Client: The target is a DUF4878 domain-containing protein from Solirubrobacter, possibly just one domain of it, and the binder is a nanobody.

Target sequence: MRRAFLAAPVIALLVSGCGTAQEASDTQFKDTEQQQVAKVVDELSTAAARGNTEKICNDILASQLKTEIKNAGSDCVTEIDRVIKDASDYDLDVTDVKVTGTSATAKVQQGDDTKNIATFSFIKEKGAWRASALGGA

Starting nanobody: QVQLVESGGGLVQAEGSLRLSCLVSGDFSSFNPMGWYRQAPGKQREFVARIGAFGKTTYADSVRGRFTISKDNSKKTLYLQMGSLQPEDTAVYYCRLEAYITYWGQGTQVTVSS

Predicted complex (target, then binder):
Amino acid sequence: MRRAFLAAPVIALLVSGCGTAQEASDTQFKDTEQQQVAKVVDELSTAAARGNTEKICNDILASQLKTEIKNAGSDCVTEIDRVIKDASDYDLDVTDVKVTGTSATAKVQQGDDTKNIATFSFIKEKGAWRASALGGA
Amino acid sequence: QVQLVESGGGLVQAEGSLRLSCLVSGDFSSFNPMGWYRQAPGKQREFVARIGAFGKTTYADSVRGRFTISKDNSKKTLYLQMGSLQPEDTAVYYCRLEAYITYWGQGTQVTVSS
């Protein structure tokens, strides 16, 4: 599996510095629901790297997780900004996805350490997959 | 309000093992980093282990390779698996949650006899 990607003509990759994790994740999984879950992780990785906290809060997080963040004493945008800046490594690589009905989990590697893999949880809300929990075992 | 309740401490012989648990109740999210700290008598509280928002774990040098931090989001529980325990590991162990403000548990005593 790869963090580099896809290489099928060398000339076609001329913008090597801006390949999207979304495209690589989409080709790893044949099941449509698995592809959609992997795309959420790729979008989280990209949004975190760009500091796009609005994208994360509005489009990536499940409604229950947003409510938990808000009830913990701050608004979503403020808390996500703090957490993203603390994390500092936004390279998230999906290594496995399991879908069960409207719930899913993904194994996500953070950075280059192949032993640093966590479980992310997802729920489907109104036709879209959303992250419901991060960083689990 | 958030409450952190540690459990699993106790008396153990050197080279033994313990597993600490920290149950989180109240309003928090899996996005919040969590960790373990410890304080031995007469010393300042020191860092032991941390798990970040995306699941990256970090450890103090003194415990690396012997301790493992993990969390179970479904049980709202943070764990510290402690192995190869030495008398120098004797301390009160505190769970920490890094939400909008920082929350601490009241601690659990770990005593390692030689």

What is the site like?

Consultant: It spans helices, strands and loops, with nonpolar residues such as the target's Val83, Phe120 and Leu134 alongside the charged Glu68, Glu79, Arg82 and Asp86. Numbering is sequential along each chain, with no antibody scheme. The structures are computer models, and every effect on binding is predicted from them rather than measured.

Client: The first round changes the nanobody with Ser29→Lys in CDR1, plus Ile51→Arg and Phe54→Leu in CDR2. What happens?

Consultant: Predicted affinity falls sharply. Phe54 nestles among the target's Ala87, Leu92, Gln110, Phe120 and Leu134, and the smaller leucine loses Leu92 and Gln110 while picking up Val83. Lys29 meets the target's Ile69 and Arg51 hydrogen-bonds to its backbone, but those gains may not offset a poorly filled pocket.

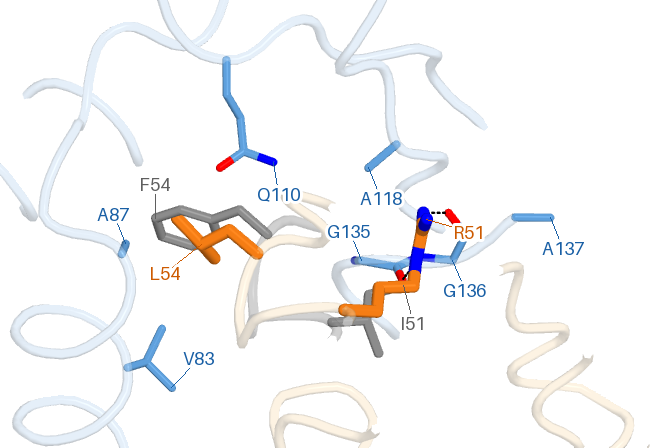
Phe54→Leu and Ile51→Arg near the target's Val83, Ala87 and Gly135, with old side chains gray, new ones orange and target residues blue. Each close-up shows one of several predicted models, with close polar atoms joined by dashes; the description keeps to bonds found in a majority of the models.

Client: What about Ser29→Arg, with Glu98→Arg and Tyr100→Ile in CDR3?

Consultant: There is a large decrease in predicted affinity. Originally, Glu98 makes a backbone hydrogen bond to the target's Arg82 and Tyr100 rests on its Gly73 and Ser74. The variant has no reliable pose, so the cause is unclear.

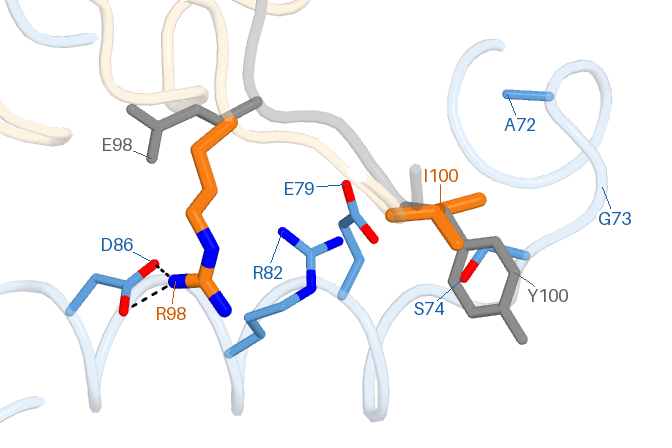
Tyr100→Ile and Glu98→Arg near the target's Ser74, Arg82 and Asp86.

Client: And Phe54→Ile with Thr57→Asp, both in CDR2?

Consultant: Predicted affinity falls steeply. Ile54 gains the target's Val83 but gives up Leu92, Gln110 and Leu134, while position 57 only grazes the target either way. A short, branched side chain probably cannot cover what the ring does.

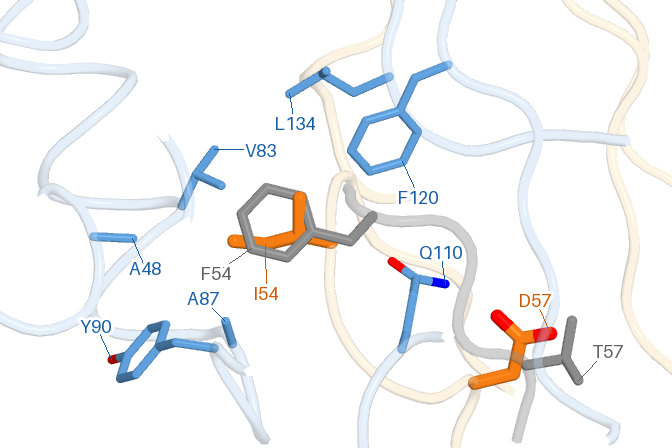
Phe54→Ile and Thr57→Asp, with the target's Val83, Ala87 and Phe120.

Client: Ser30→Leu in CDR1 with Tyr100→Glu?

Consultant: These substitutions bring a large fall in predicted affinity. Leu30 trades serine's contacts with the target's Ala133 and Leu134 for Leu65 and Glu68, and Glu100 finds no stable partner. The nanobody's Phe54 also loses much of its pocket, suggesting a shifted fit.

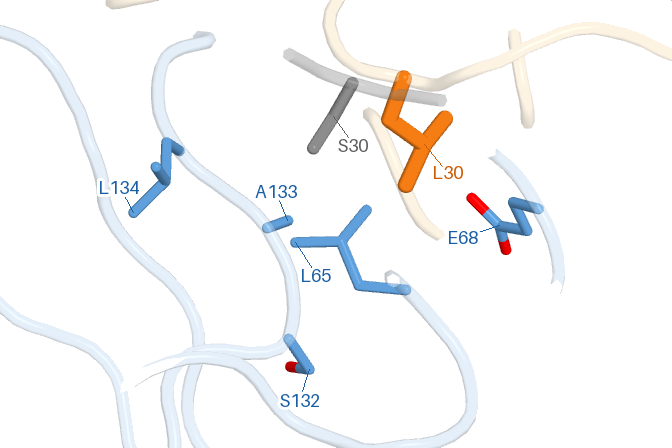
Ser30→Leu near the target's Leu65, Glu68 and Ala133.

Client: How do Asp27→Glu and Ser29→Ile fare in CDR1?

Consultant: Predicted affinity rises, making this the current lead. The longer Glu27 reaches the target's Ala72 as well as Asn71, and Ile29 lies against Ile69, which serine only brushes. Either could account for the gain.

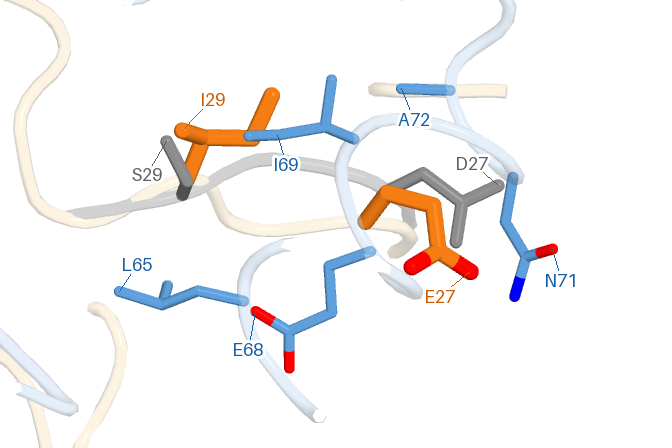
Asp27→Glu and Ser29→Ile near the target's Ile69, Asn71 and Ala72.

Client: On that design, Phe28→Ser and Ser30→Ala, also in CDR1?

Consultant: Predicted affinity increases, and both carry forward. Ser28 hydrogen-bonds to the target's Glu68, which the ring hardly touches, and a hydroxyl suits that carboxylate. Ala30 adds Leu65 while staying against Ala133 and bonding backbone to backbone with Leu134. The previous round's contacts at positions 27 and 29 fade, however.

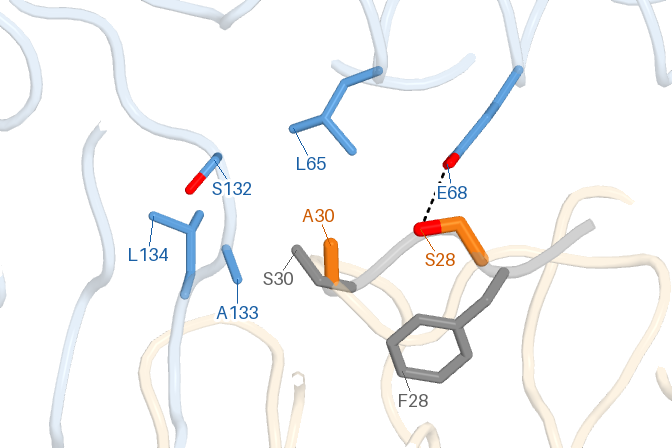
Ser30→Ala and Phe28→Ser near the target's Leu65, Glu68 and Leu134.

Client: Next, Glu27→Asp with Ile101→Gly in CDR3?

Consultant: Predicted affinity decreases sharply. Position 27 only skims the target before and after, and 101 has no lasting contact, so the contacts don't explain it.

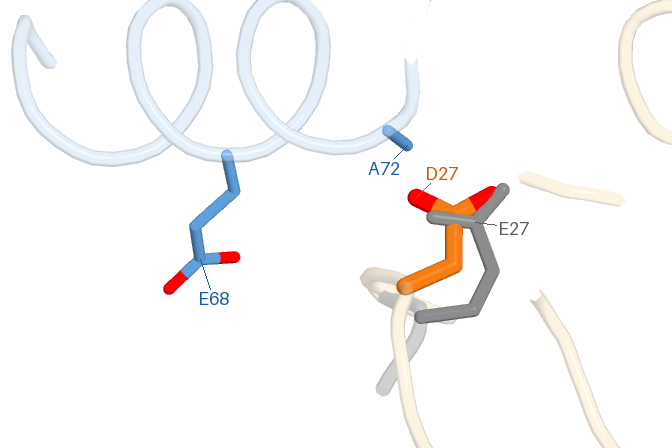
Glu27→Asp beside the target's Glu68 and Ala72.

Client: Ala30→Ile with Phe54→Tyr?

Consultant: The fall in predicted affinity is large, and no dependable pose emerges. Isoleucine might crowd alanine's spot by the target's Ala133, or tyrosine's hydroxyl might sit badly in the mostly nonpolar pocket, but both are guesses.

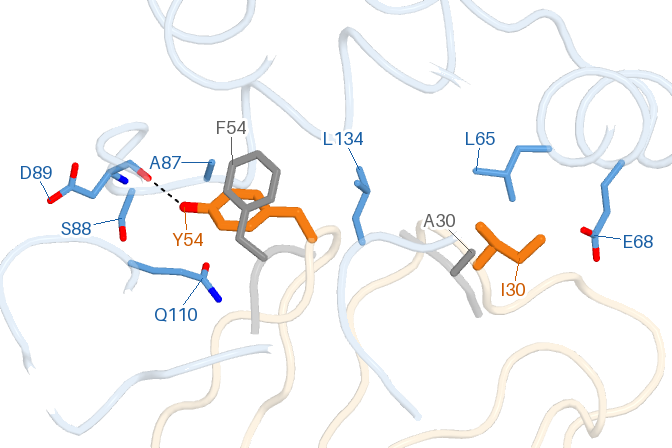
Phe54→Tyr and Ala30→Ile, with the target's Leu65, Ala87 and Gln110.

Client: What about Arg50→Asn and Phe54→Trp in CDR2?

Consultant: Predicted affinity falls a long way. Tryptophan reaches further, to the target's Leu44 and Ala48, but Asn50 loses arginine's salt bridge with Asp86. The missing charge pair is a plausible cause, though the larger ring may contribute.

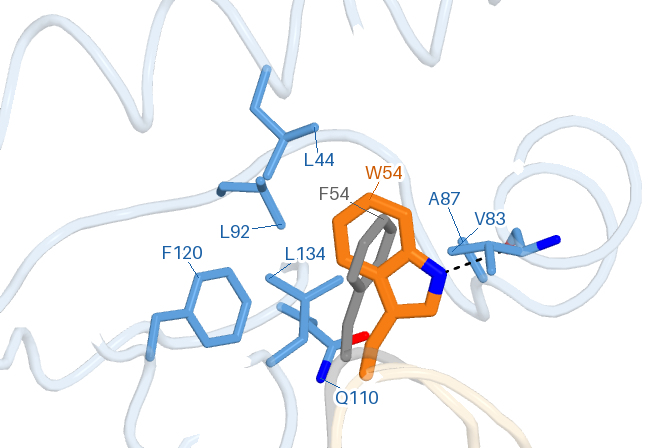
Phe54→Trp among the target's Leu44, Val83 and Phe120.

Client: Ala30→Ser and Phe31→Val in CDR1?

Consultant: Predicted affinity is essentially unchanged, so the current lead stands. Ser30 keeps alanine's contacts and adds a hydrogen bond to the target's Ser132 backbone. Val31 loses Ile69 but holds Ile80, Val83 and Leu134. Small gains and losses may cancel.

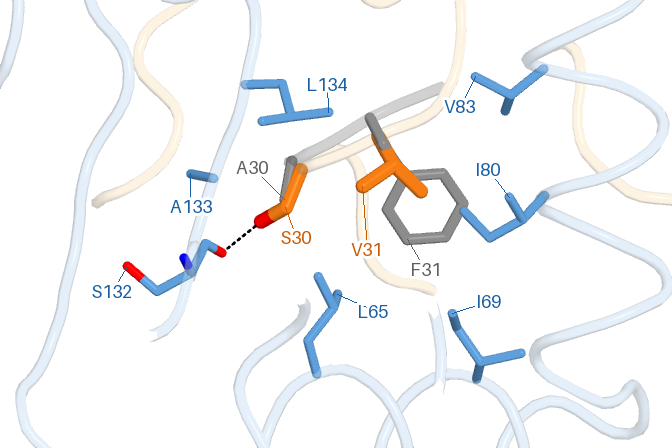
Phe31→Val and Ala30→Ser near the target's Ile69, Ile80 and Ser132.

Client: Now Ile29→Ser and Asn32→Tyr in CDR1, with Tyr100→Asn?

Consultant: Predicted affinity rises, and this becomes the current lead. Asn32's hydrogen bond to the target's Arg82 gives way to a tyrosine that bonds to Glu79 and leans on Glu79 and Val83, suiting a mixed polar and nonpolar patch. Asn100 keeps the bond to Ala72's backbone, and position 29 remains free. The nanobody's Glu27 also settles against Gln64 and Glu68. Tyr32 is an appealing explanation, but it isn't isolated.

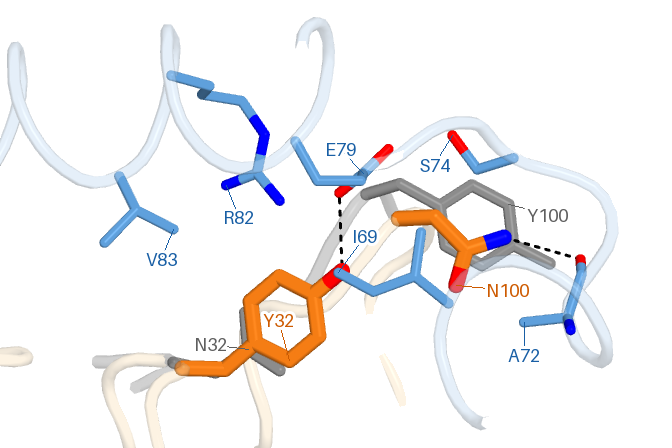
Tyr100→Asn and Asn32→Tyr near the target's Ala72, Glu79 and Val83.

Client: From there, Glu27→Asp with Ala30→Ser?

Consultant: Predicted affinity decreases greatly. Asp27 touches the target's Asn71 instead of Gln64 and Glu68, Ser30 loses the backbone bond to Leu134, and Ser28 lets go of Glu68. CDR1 appears to slip on both sides.

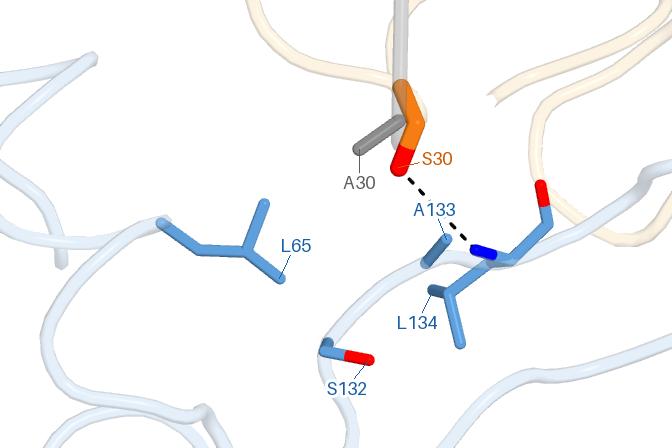
Ala30→Ser near the target's Ala133 and Leu134.

Client: Ala53→Ile and Phe54→Trp in CDR2, plus Asn100→Thr?

Consultant: Here predicted affinity falls. Ile53 swaps a backbone bond with the target's Gly135 for packing against Val83 and Leu134, Trp54 spreads further through the pocket, and Thr100 bonds to Glu79 instead of Ala72. Meanwhile Ser28 loses Glu68, so the added bulk may displace CDR1.

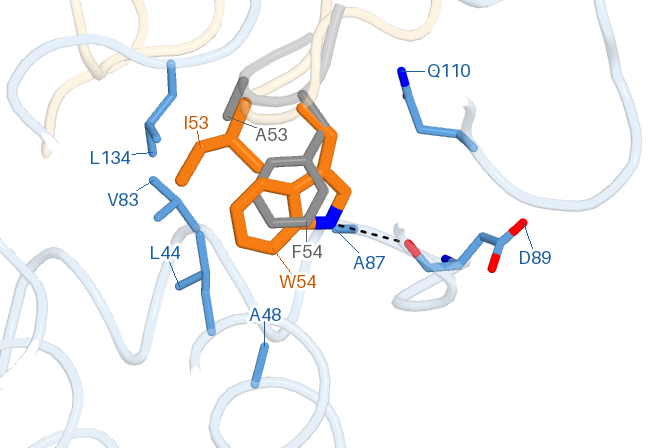
Phe54→Trp and Ala53→Ile near the target's Leu44, Val83 and Leu134.

Client: Ala30→Ser and Phe31→Val, this time with Ala99→Ser in CDR3?

Consultant: Predicted affinity decreases. Ser30 stays by the target's Ala133, Val31 loses Ile80, and Ser99 bonds to Ala72 instead of Arg82. Glu27 also leaves Gln64 and Glu68. The first two substitutions are neutral together on an earlier lead, so Ser99 or the changed background may be responsible.

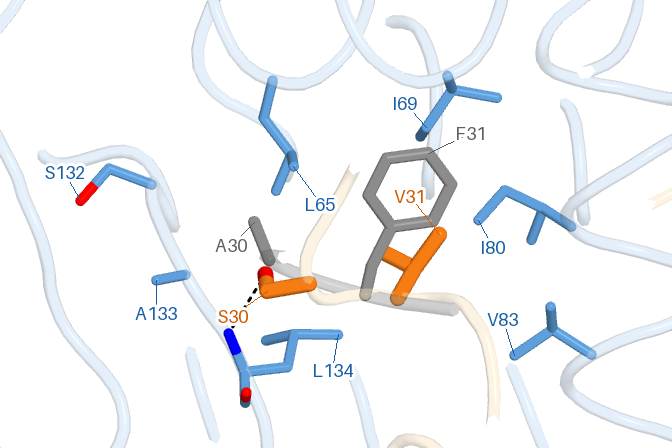
Phe31→Val and Ala30→Ser near the target's Leu65, Ile80 and Ala133.

Client: Ser28→Phe and Ala30→Ser, with Thr102→Val in CDR3?

Consultant: A steep fall in predicted affinity follows. Phenylalanine cannot replace the hydroxyl's bond to the target's Glu68, and Glu27 leaves that helix position too, which probably matters. Ser30 remains against Ala133, and position 102 stays clear of the target.

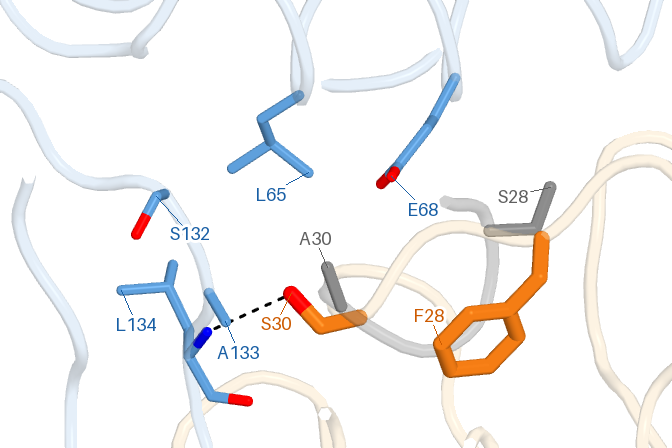
Ala30→Ser and Ser28→Phe near the target's Glu68 and Ala133.

Client: And Ser28→Asn with Arg50→Lys?

Consultant: Predicted affinity falls. Lys50 preserves the salt bridge with the target's Asp86, but Asn28 touches Glu68 without hydrogen-bonding, and Glu27 loses its backbone bond there. Polarity alone may not be enough at 28.

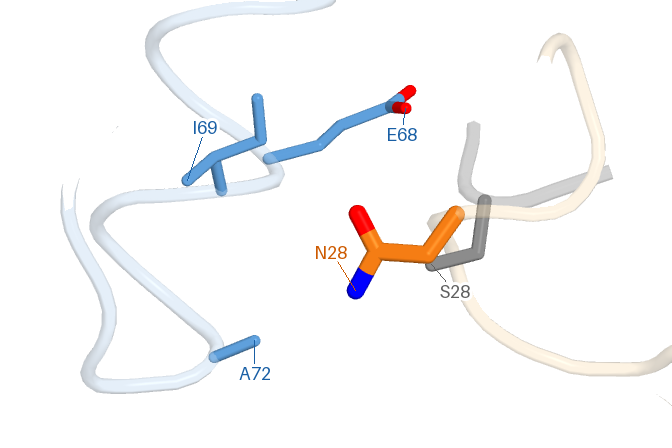
Ser28→Asn near the target's Glu68 and Ile69.

Client: Pro33→Ser in CDR1, Lys56→Tyr in CDR2 and Asn100→Gly?

Consultant: Predicted affinity decreases markedly, with no trustworthy pose to explain why. In the current lead, Pro33 and Lys56 only graze the target, while Asn100 bonds to its Ala72. Removing proline and adding glycine could loosen the loops, but that is speculation.

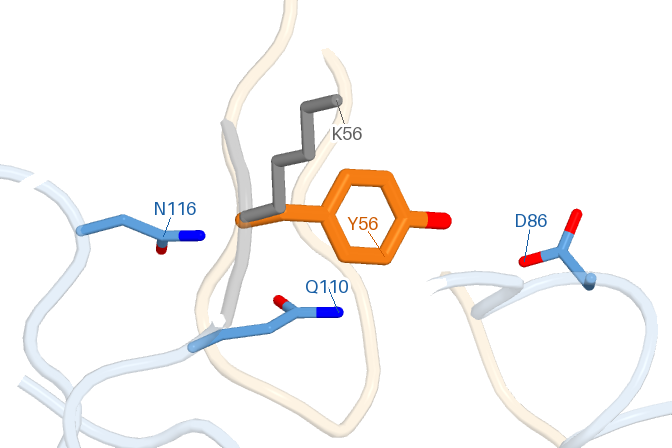
Lys56→Tyr, with the variant laid onto the earlier design's pose, near the target's Gln110 and Asn116.

Client: What about Tyr32→Arg with Arg50→Phe?

Consultant: Predicted affinity falls heavily. Arg32 forms a salt bridge with the target's Glu79 but gives up tyrosine's packing there and on Val83, while Phe50 abandons Asp86. The new charge pair apparently doesn't repay those losses.

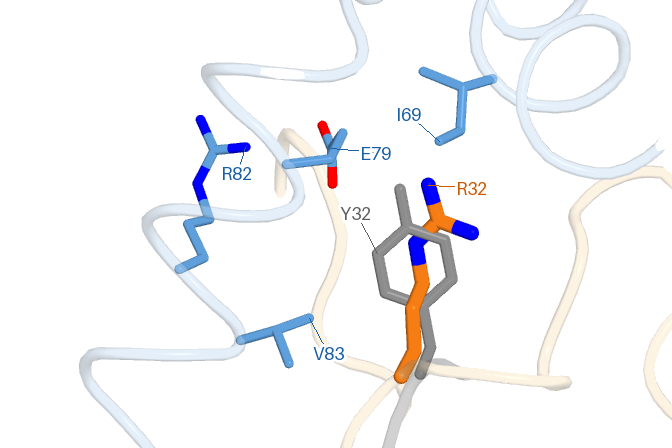
Tyr32→Arg near the target's Glu79, Arg82 and Val83.

Client: Which design comes out best overall?

Consultant: The lead from round eleven, with Asp27→Glu, Phe28→Ser, Ser30→Ala, Asn32→Tyr and Tyr100→Asn, and position 29 back to serine. Its predicted affinity is far above the start's, and its interface is modelled with confidence.

Final nanobody: QVQLVESGGGLVQAEGSLRLSCLVSGESSAFYPMGWYRQAPGKQREFVARIGAFGKTTYADSVRGRFTISKDNSKKTLYLQMGSLQPEDTAVYYCRLEANITYWGQGTQVTVSS

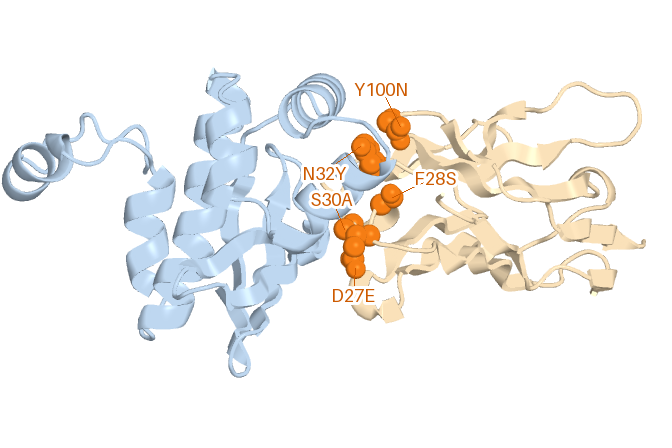
The whole final complex, with the target pale blue, the nanobody pale orange and side chains that differ from the start as orange spheres.

Client: So what does this target want from a binder?

Consultant: The predictions favor phenylalanine at nanobody position 54, in the pocket around the target's Phe120, and arginine at 50, facing Asp86. In CDR1 they favor glutamate at 27 and serine at 28 beside Glu68, a small residue at 30 against Ala133, a nonpolar one at 31 by Ile80 and Leu134, and tyrosine at 32 across Glu79 and Val83. The nanobody's Ala53 and its framework Lys71 and Asn73 bond to the backbone of the target's Leu134 to Ala137 loop, while Ala99 and Asn100 hold the target's Arg82 and Ala72.

Since substitutions always come in groups, the warnings are inferences. The predictions argue against replacing Phe54, removing the positive charge at 50, putting bulk at 30, shortening Glu27 or losing Ser28's hydrogen bond. They also caution against chasing extra contacts, since both designs with tryptophan at 54 fill more of the pocket yet have lower predicted affinity.